# Designing a minibinder against a Quinella flavin reductase

The target was a flavin reductase family protein from an unclassified Quinella.

Target sequence: MKREINPFDYAGEIFRALPGGILLTSEAEDCVNAMTIGWGTVGIEWGVPIFAAYVRTNRFTYELIERTGEFTVCAPIGEPSVDVRKAIALCGSKSGRDMDKIAKAGLHVVEAEIVRPPAIKELPLTFECRVVFTQEQPVKEISSRLAKKFYPASGEHSAPHVAYYGEILKAYIIED

Starting binder sequence: DGLVAKLDNILVLAFPSEDGDNKYDVFVKDLFSDSAFTEYSVARDGSSDNDDVTVDKDGNITITYTNKDGKKVSKTIKY

The predicted pose of the binder on its target:
Amino acid sequence: MKREINPFDYAGEIFRALPGGILLTSEAEDCVNAMTIGWGTVGIEWGVPIFAAYVRTNRFTYELIERTGEFTVCAPIGEPSVDVRKAIALCGSKSGRDMDKIAKAGLHVVEAEIVRPPAIKELPLTFECRVVFTQEQPVKEISSRLAKKFYPASGEHSAPHVAYYGEILKAYIIED
Amino acid sequence: DGLVAKLDNILVLAFPSEDGDNKYDVFVKDLFSDSAFTEYSVARDGSSDNDDVTVDKDGNITITYTNKDGKKVSKTIKY
């Protein structure tokens, strides 16, 4: 059962949850992926509620969102249980090309209301998002202090992020 | 049964392996990183209910437990 909410009433909950990680789901051609995100922005632009997702260009999620322009944001409410923390850690430590991440993490998908990527039962605070604007974030435009910290010259973290500005089309809490 | 430790911006999670008591799966995140959980595997030779995990300001992560022989064991990794 899904209880519809106003996303503005839960922006603070998203902000508090991000440091420990929340999940972003994406889907293309029946391939579903969940990726842990620790960065995100909630706000208003173009007269609509926005979740801005930041995805490195070398992530599987980047390929999926480029093809479909849709994603969900799935967050715990309050302090996550140990099992939920493990699931977030697994989705943040393994390649998204590993199609069993959701099942291996003990997570259960729930069909979304509007977008193709699913919600996740165990992270019940859900934003269903459709990309309305995409912006590259070139490393040369980031302040030197932050670029050195987050974009080393080589390795899996050398890739820049793309900002996907997702209009929040539906927001709800999954309840039993 | 999972173990959780936090100090400053470091979150540590340690879980006994699902395949028995032969290791801990350890996940470490800087709380301001975008998604980067670093995974470690820490060998284990059995344990009791006395498992614990700590992290210090230098990034040393220590798992303690009592092994099958009743001896206290301490394993440390560096983040």

All structures and outcomes here are predictions from a structural model, plausible but never checked by experiment.

## The binder's second strand and central loop

After the binder edits Phe15 to Tyr and Asp34 to Gln, the first design was predicted to hold the target far more loosely than the running best, then the starting binder. The model could not place it reliably. Phe15 had packed against the target's Val82 and Lys86. Loop residue Asp34 had paired its backbone with the target's Gly38, packed against Trp39, formed a salt bridge with Arg56, and both packed against and hydrogen-bonded to His161. Neutral glutamine cannot make that salt bridge, although either edit could have contributed.

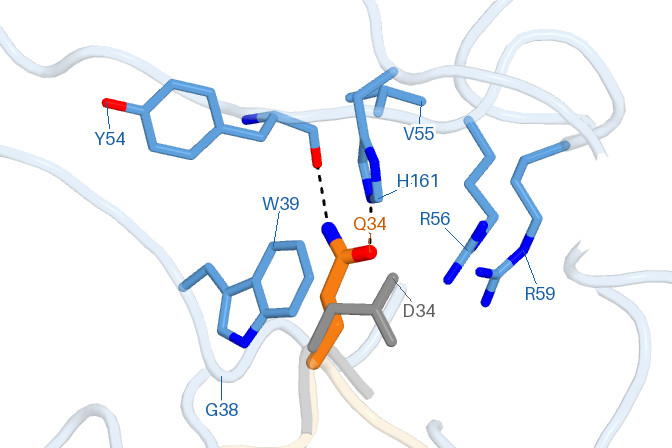
Asp34 to Gln near the target's Trp39, Arg56 and His161, with the old side chain gray, the new one orange and target residues blue. These views use one predicted model apiece and draw its polar contacts as dashes; the description keeps to bonds found in a majority of the models.

Phe15 to Trp with Ser33 to Val, compared with the running best, was predicted to reduce affinity. The larger ring still lay against the target's Lys86 but lost Val82, suggesting a poorer fit. Loop position 33 only grazed the target with either side chain. The binder's Val4 gained packing against the target's Arg85, evidently too little to compensate.

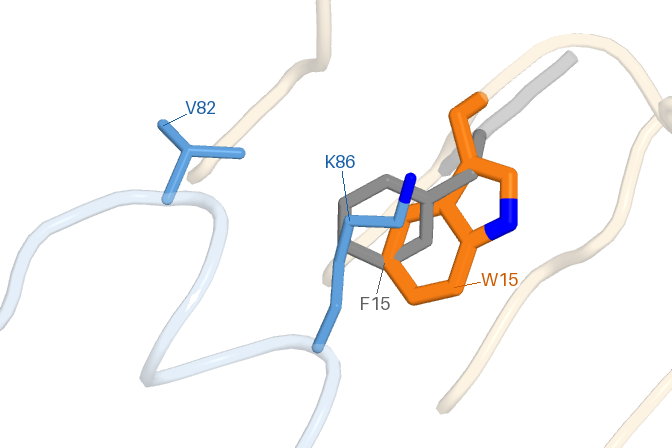
Phe15 to Trp beside the target's Val82 and Lys86.

The design with Phe32 to Leu and Phe37 to Leu came out far weaker than the running best in the prediction, with no dependable pose. Phe32 had hydrogen-bonded through its backbone to the target's Trp39. Phe37 had covered the target's Ile88, Ala89, Gly92 and Ser93 and paired backbones with Gly92. A flat ring may cover these mostly small residues better than branched leucine does.

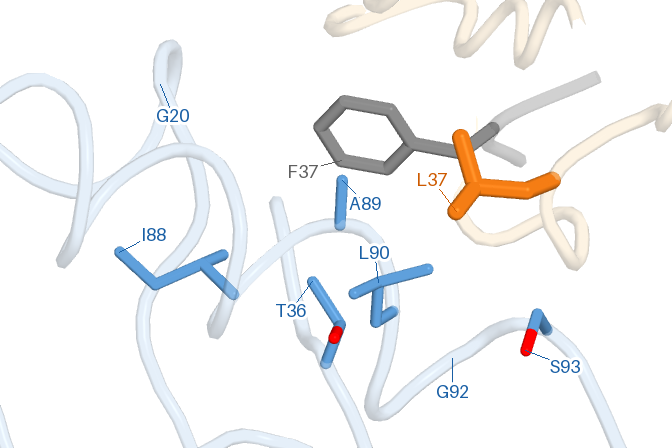
Phe37 to Leu near the target's Ile88, Ala89, Gly92 and Ser93.

Per the model, Phe15 to Gln with Asp34 to His probably lowered affinity sharply relative to the running best. Again the binder's placement was uncertain. Glutamine put a polar group where a ring had packed, and histidine removed the negative charge facing the target's Arg56. Both were plausible liabilities, but this design could not separate them.

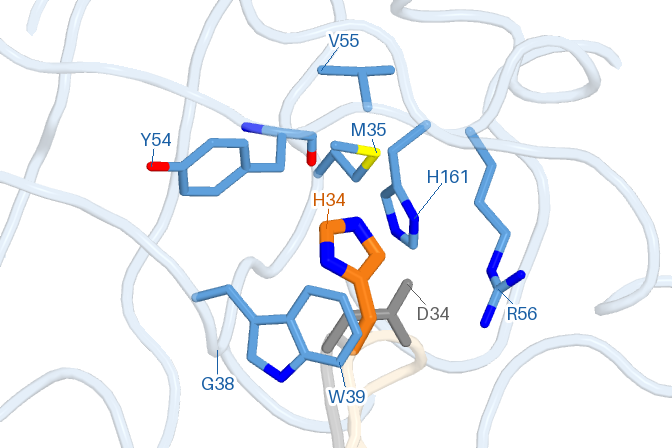
Asp34 to His near the target's Trp39, Arg56 and His161.

## The central loop and its flanking strands

The variant with Ser35 to Pro and Ala36 to Val showed poorer predicted binding than the running best. Pro35 kept serine's packing against the target's Thr36 and added Ile37, while Val36 remained at the fringe. However, the binder's neighboring Asp34 lost its packing against the target's Trp39 and its hydrogen bond to His161. Both new residues restrict backbone shape, so they may have pulled the loop out of position.

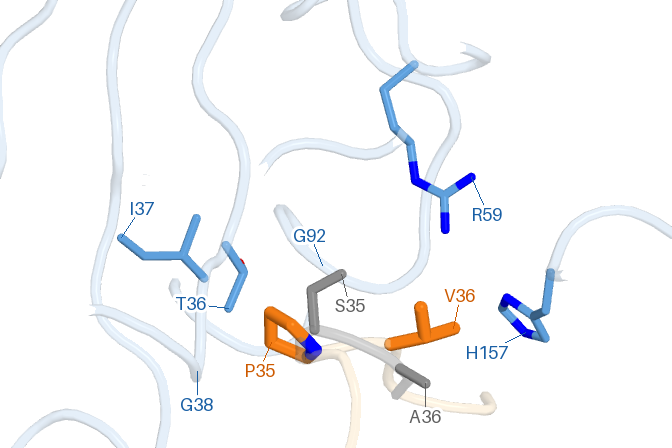
Ser35 to Pro and Ala36 to Val near the target's Thr36, Ile37 and His157.

After Phe27 to Met and Glu39 to Lys, the binder was expected to hold on about as tightly as the running best. On the third strand, Phe27 had covered the target's Ala89, Leu90 and Ser93, whereas methionine reached only Ala89. Reversing the charge at binder position 39 removed a salt bridge to the target's Lys94. The binder's Phe15 also left the target's Val82, but new packing by the binder's Val4 and Leu11 around the target's Arg85 may have offset these losses.

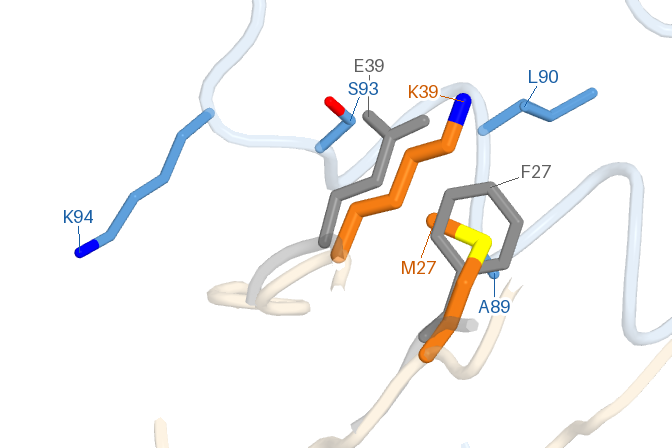
Phe27 to Met and Glu39 to Lys near the target's Ala89, Leu90, Ser93 and Lys94.

Phe27 to Glu, Phe32 to Met and Asp34 to Asn together were predicted to reduce affinity greatly compared with the running best. No trustworthy complex emerged. Asparagine resembles aspartate in shape but lacks the charge for the target's Arg56, while Glu27 brought a charge to a largely nonpolar patch. Neither explanation was tested alone.

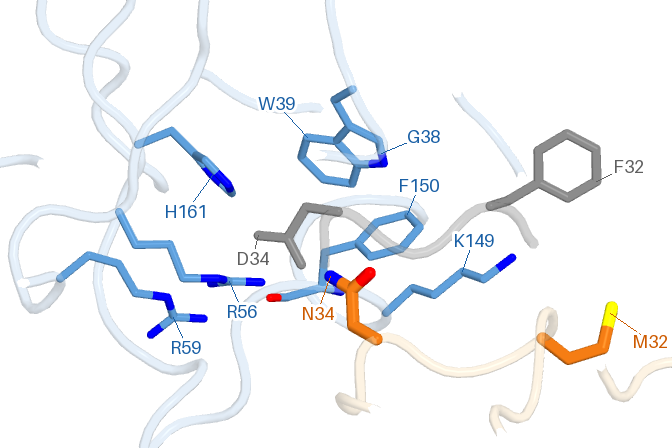
Asp34 to Asn and Phe32 to Met, laid onto the earlier design's pose, near the target's Trp39, Arg56, Lys149 and Phe150.

The design with Lys6 to Glu, Phe32 to Tyr and Ser35 to Asp was computed to be roughly equivalent to the running best. The first-strand edit removed a positive charge near the target's Arg85 without creating a lasting contact. Tyr32 kept the backbone hydrogen bond to the target's Trp39, and Asp35 traded packing on the target's Thr36 for a salt bridge with Arg59. The contacts did not explain why these better-matched charges brought no gain.

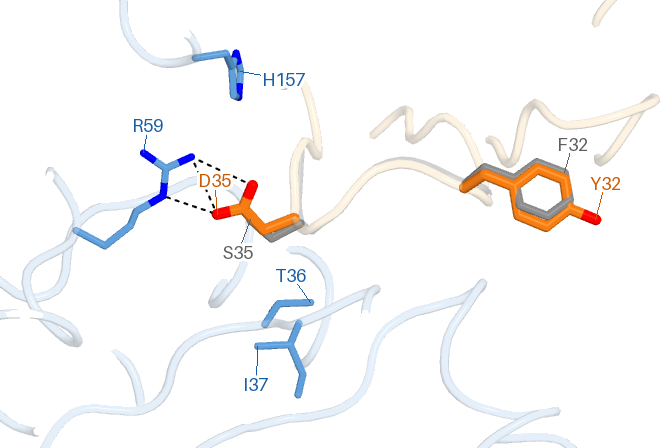
Ser35 to Asp and Phe32 to Tyr, with the target's Thr36, Ile37, Arg59 and His157.

## Contacts around the target's Arg85, Lys149 and His157

Per the model, Leu13 to Val with Phe32 to Asp probably boosted affinity over the running best. Asp32 retained the backbone hydrogen bond to the target's Trp39 and added a salt bridge with Lys149 and packing against Phe150. Val13, on the second strand, lay against the target's Arg85 as leucine had, and the binder's Val4 joined it there. The binder's Phe15 shifted from the target's Val82 to Leu90. The new charge pair was an appealing explanation, though it was not isolated. Both edits were carried forward in the new running best.

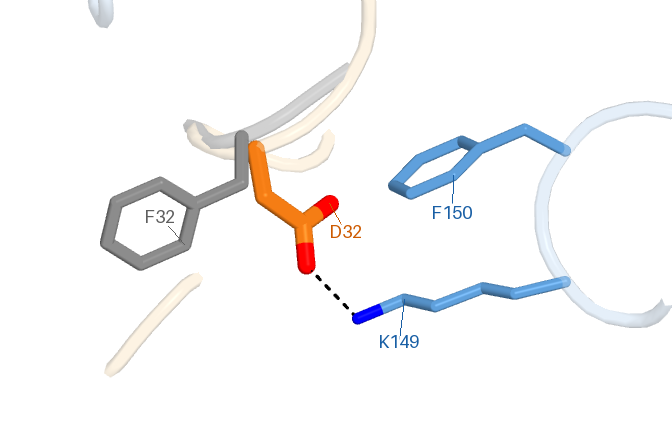
Phe32 to Asp beside the target's Lys149 and Phe150.

The variant with Gly2 to Phe, Val13 to Gln and Phe15 to Gln showed much poorer predicted binding than the running best, and its pose was unreliable. Gly2 had only skimmed the target's Val82, but Val13 and Phe15 had packed against the target's Arg85, Lys86 and Leu90. Arginine and lysine have long hydrocarbon stems, which polar glutamines probably covered less well.

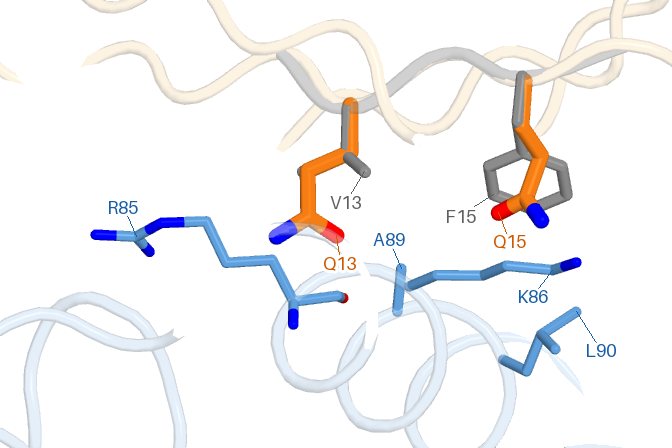
Val13 to Gln and Phe15 to Gln, laid onto the earlier design's pose, near the target's Arg85, Lys86 and Leu90.

After Glu18 to Asp and Ala36 to Tyr, the binder was modelled as holding on about as tightly as the running best. The shorter acid in the loop preserved the salt bridge to the target's Lys86. Tyr36 packed against the target's Glu156 and His157, reaching farther than alanine, yet the added contact gave no net benefit.

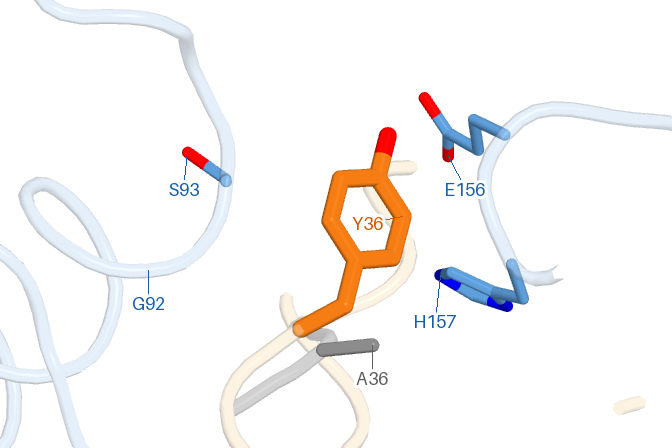
Ala36 to Tyr near the target's Glu156 and His157.

Glu18 to Asp, Ala36 to Arg and Phe37 to Met were predicted to reduce affinity steeply against the running best. Asp18 again paired with the target's Lys86. Arg36 formed a salt bridge with the target's Glu156, hydrogen-bonded to the Lys94 backbone and packed against His157, but also pressed against the like-charged Arg59. Met37 kept its backbone bond to the target's Gly92 while losing the packing there. The binder's Val13 and Phe15 also lost contact with the target's Arg85 and Leu90, respectively. Repulsion and thinner packing may have outweighed the new polar bonds.

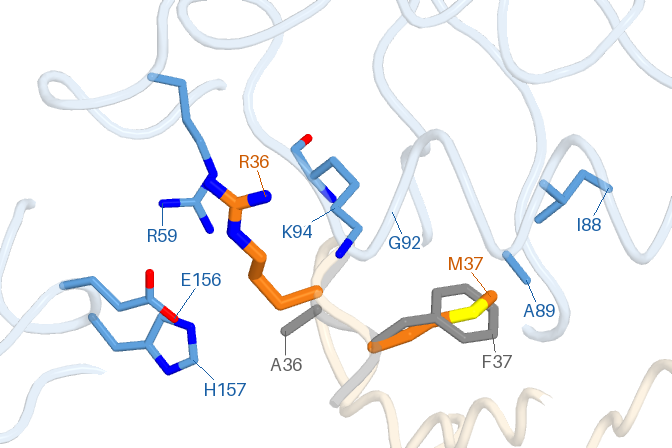
Phe37 to Met and Ala36 to Arg near the target's Arg59, Ile88, Ala89, Gly92 and Glu156.

The design with Gly2 to Met and Phe15 to Glu was predicted to be far weaker than the running best, with no convincing placement. Glutamate might have seemed a match for the target's Lys86, but it removed the ring that packed against that lysine and Leu90. This suggested a need for nonpolar surface, although the loss of flexible Gly2 could also have mattered.

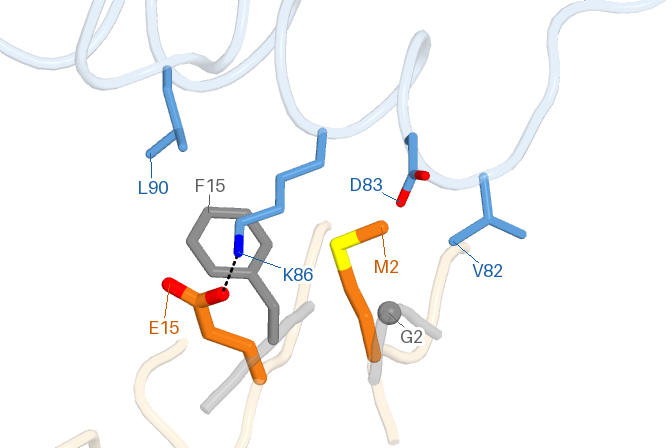
Phe15 to Glu and Gly2 to Met near the target's Val82, Asp83, Lys86 and Leu90.

## The target's Pro19 and the edges of the site

Per the model, Leu31 to Arg with Asp32 to Pro probably lowered affinity relative to the running best. Arg31 still packed against the target's Pro19. Pro32 kept the backbone bond to the target's Trp39 but gave up Lys149 and Phe150, consistent with aspartate being useful here. The binder's Phe15 also left the target's Leu90, and a new salt bridge from the binder's Lys6 to the target's Glu79 did not make up the difference.

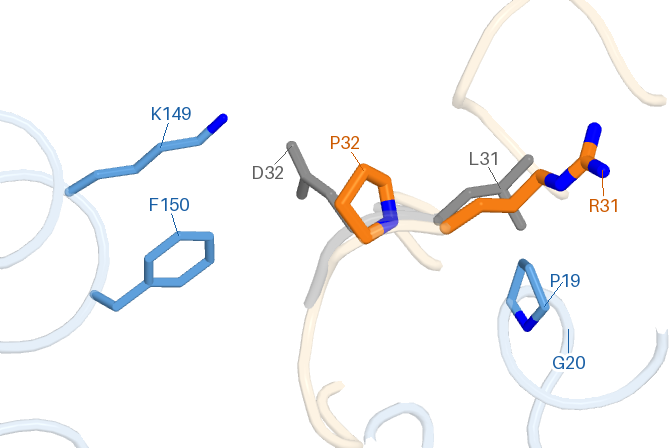
Asp32 to Pro and Leu31 to Arg near the target's Pro19, Lys149 and Phe150.

The variant with Phe27 to Tyr, Ala36 to Gly and Glu39 to Leu showed essentially unchanged predicted binding from the running best. Tyr27 kept the target's Ala89 and Ser93 but lost Leu90, and Gly36 made little contact. Leu39 could not pair with the target's Lys94. That salt bridge had again disappeared without a net cost, suggesting it contributed little.

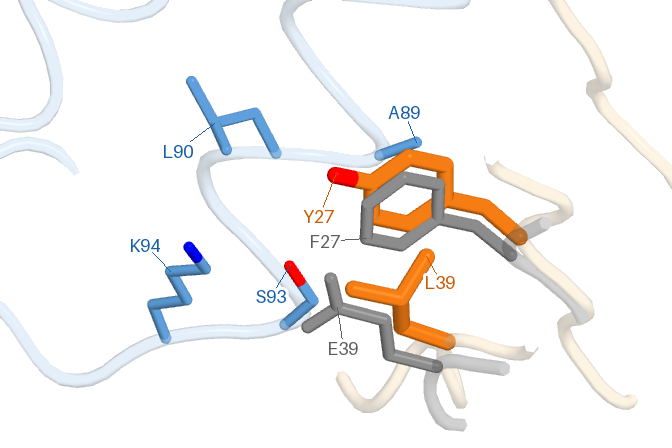
Phe27 to Tyr and Glu39 to Leu near the target's Ala89, Leu90, Ser93 and Lys94.

After Glu18 to Asp, Asp32 to Ser and Asp34 to Leu, the binder was predicted to hold on far more loosely than the running best. The salt bridges to the target's Lys86, Lys149 and Arg56 all vanished. Leu34 moved to the target's Pro19 and made a backbone bond to Trp39, while the binder's Phe37 came away from the target's Gly92. Since Asp18 had been tolerated before, losing the central loop's acids probably drove this rearrangement.

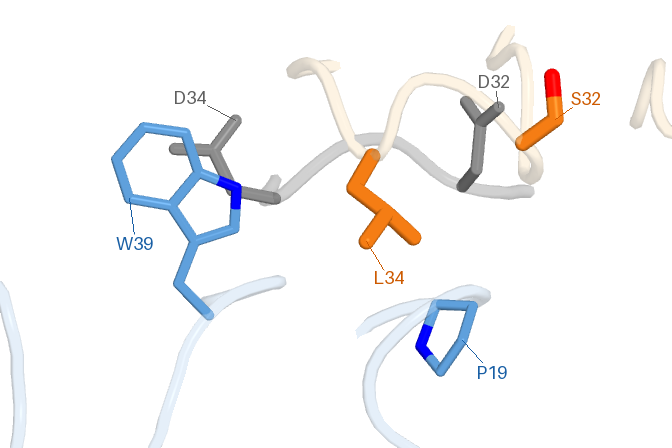
Asp34 to Leu and Asp32 to Ser near the target's Pro19 and Trp39, with the old binder laid onto the new pose.

Leu11 to Met, Glu18 to Ala and Leu31 to Trp, compared with the running best, were predicted to reduce affinity severely. Met11 gained packing against the target's Gly20 and Arg85, and Trp31 stayed on Pro19. Ala18 lost the salt bridge to the target's Lys86. As with Arg31 and Pro32, the binder's Phe15 left the target's Leu90 while Lys6 paired with the target's Glu79. The missing acid or the added bulk could have been responsible.

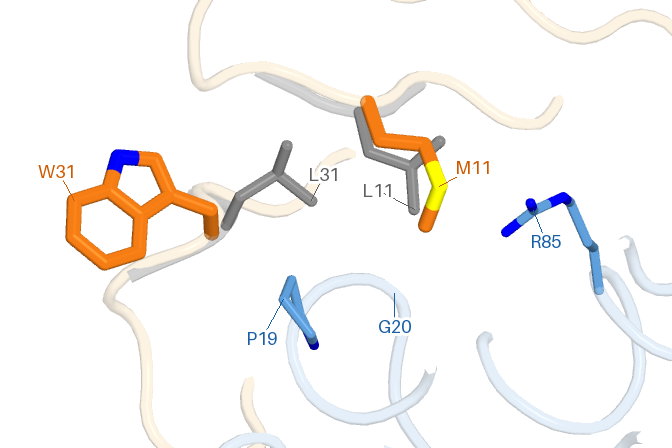
Leu11 to Met and Leu31 to Trp near the target's Pro19, Gly20 and Arg85.

The design with Ala36 to Tyr, Thr38 to Lys and Tyr79 to Phe was predicted to be stronger than the running best, and all three edits were kept. Tyr36 packed against the target's His157, while binder positions 38 and 79 made no lasting target contact before or after. Because Tyr36 had brought no gain alongside Asp18, the contacts did not fully explain the improvement.

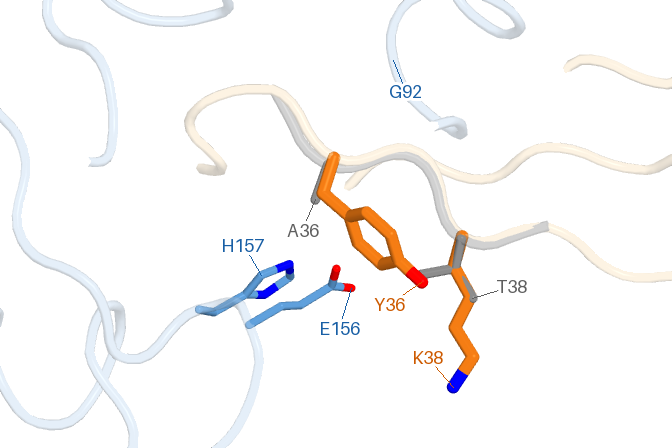
Ala36 to Tyr and Thr38 to Lys near the target's Gly92, Glu156 and His157.

## What the predictions favor at this site

That last design was the best overall, with a confidently modelled interface and far better predicted binding than the start. It carried Leu13 to Val, Phe32 to Asp, Ala36 to Tyr, Thr38 to Lys and Tyr79 to Phe.

Final binder sequence: DGLVAKLDNILVVAFPSEDGDNKYDVFVKDLDSDSYFKEYSVARDGSSDNDDVTVDKDGNITITYTNKDGKKVSKTIKF

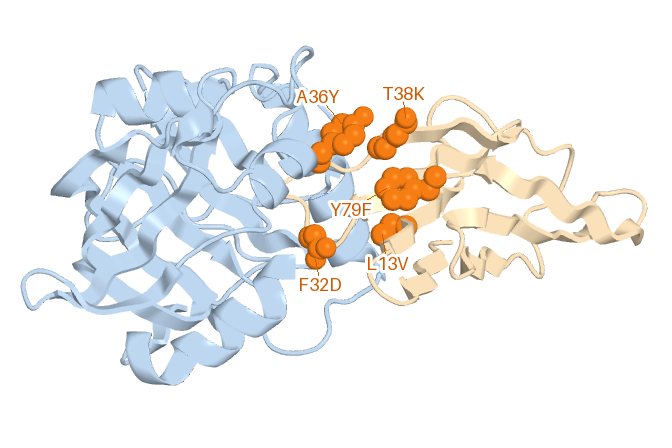
The final complex, with the target pale blue, the binder pale orange and side chains that differ from the start as orange spheres.

The predictions favored a binder with short acids in its central loop: Asp34 for the target's Arg56 and His161, and Asp32 for Lys149. They also favored phenylalanine at binder positions 15 and 37 and a nonpolar residue at 13, covering the target's helical stretch from Arg85 to Gly92. An acid at binder position 18 suited the target's Lys86, and Leu31 suited its Pro19. Binder position 27 tolerated methionine or tyrosine, 36 accommodated tyrosine, and 39 appeared permissive.

Because edits always came in groups, these preferences remained inferences. The predictions argued against replacing the binder's Asp34, Phe15 or Phe37, putting proline at 32 or 35, or setting a positive charge beside the target's Arg59, even when such edits added contacts.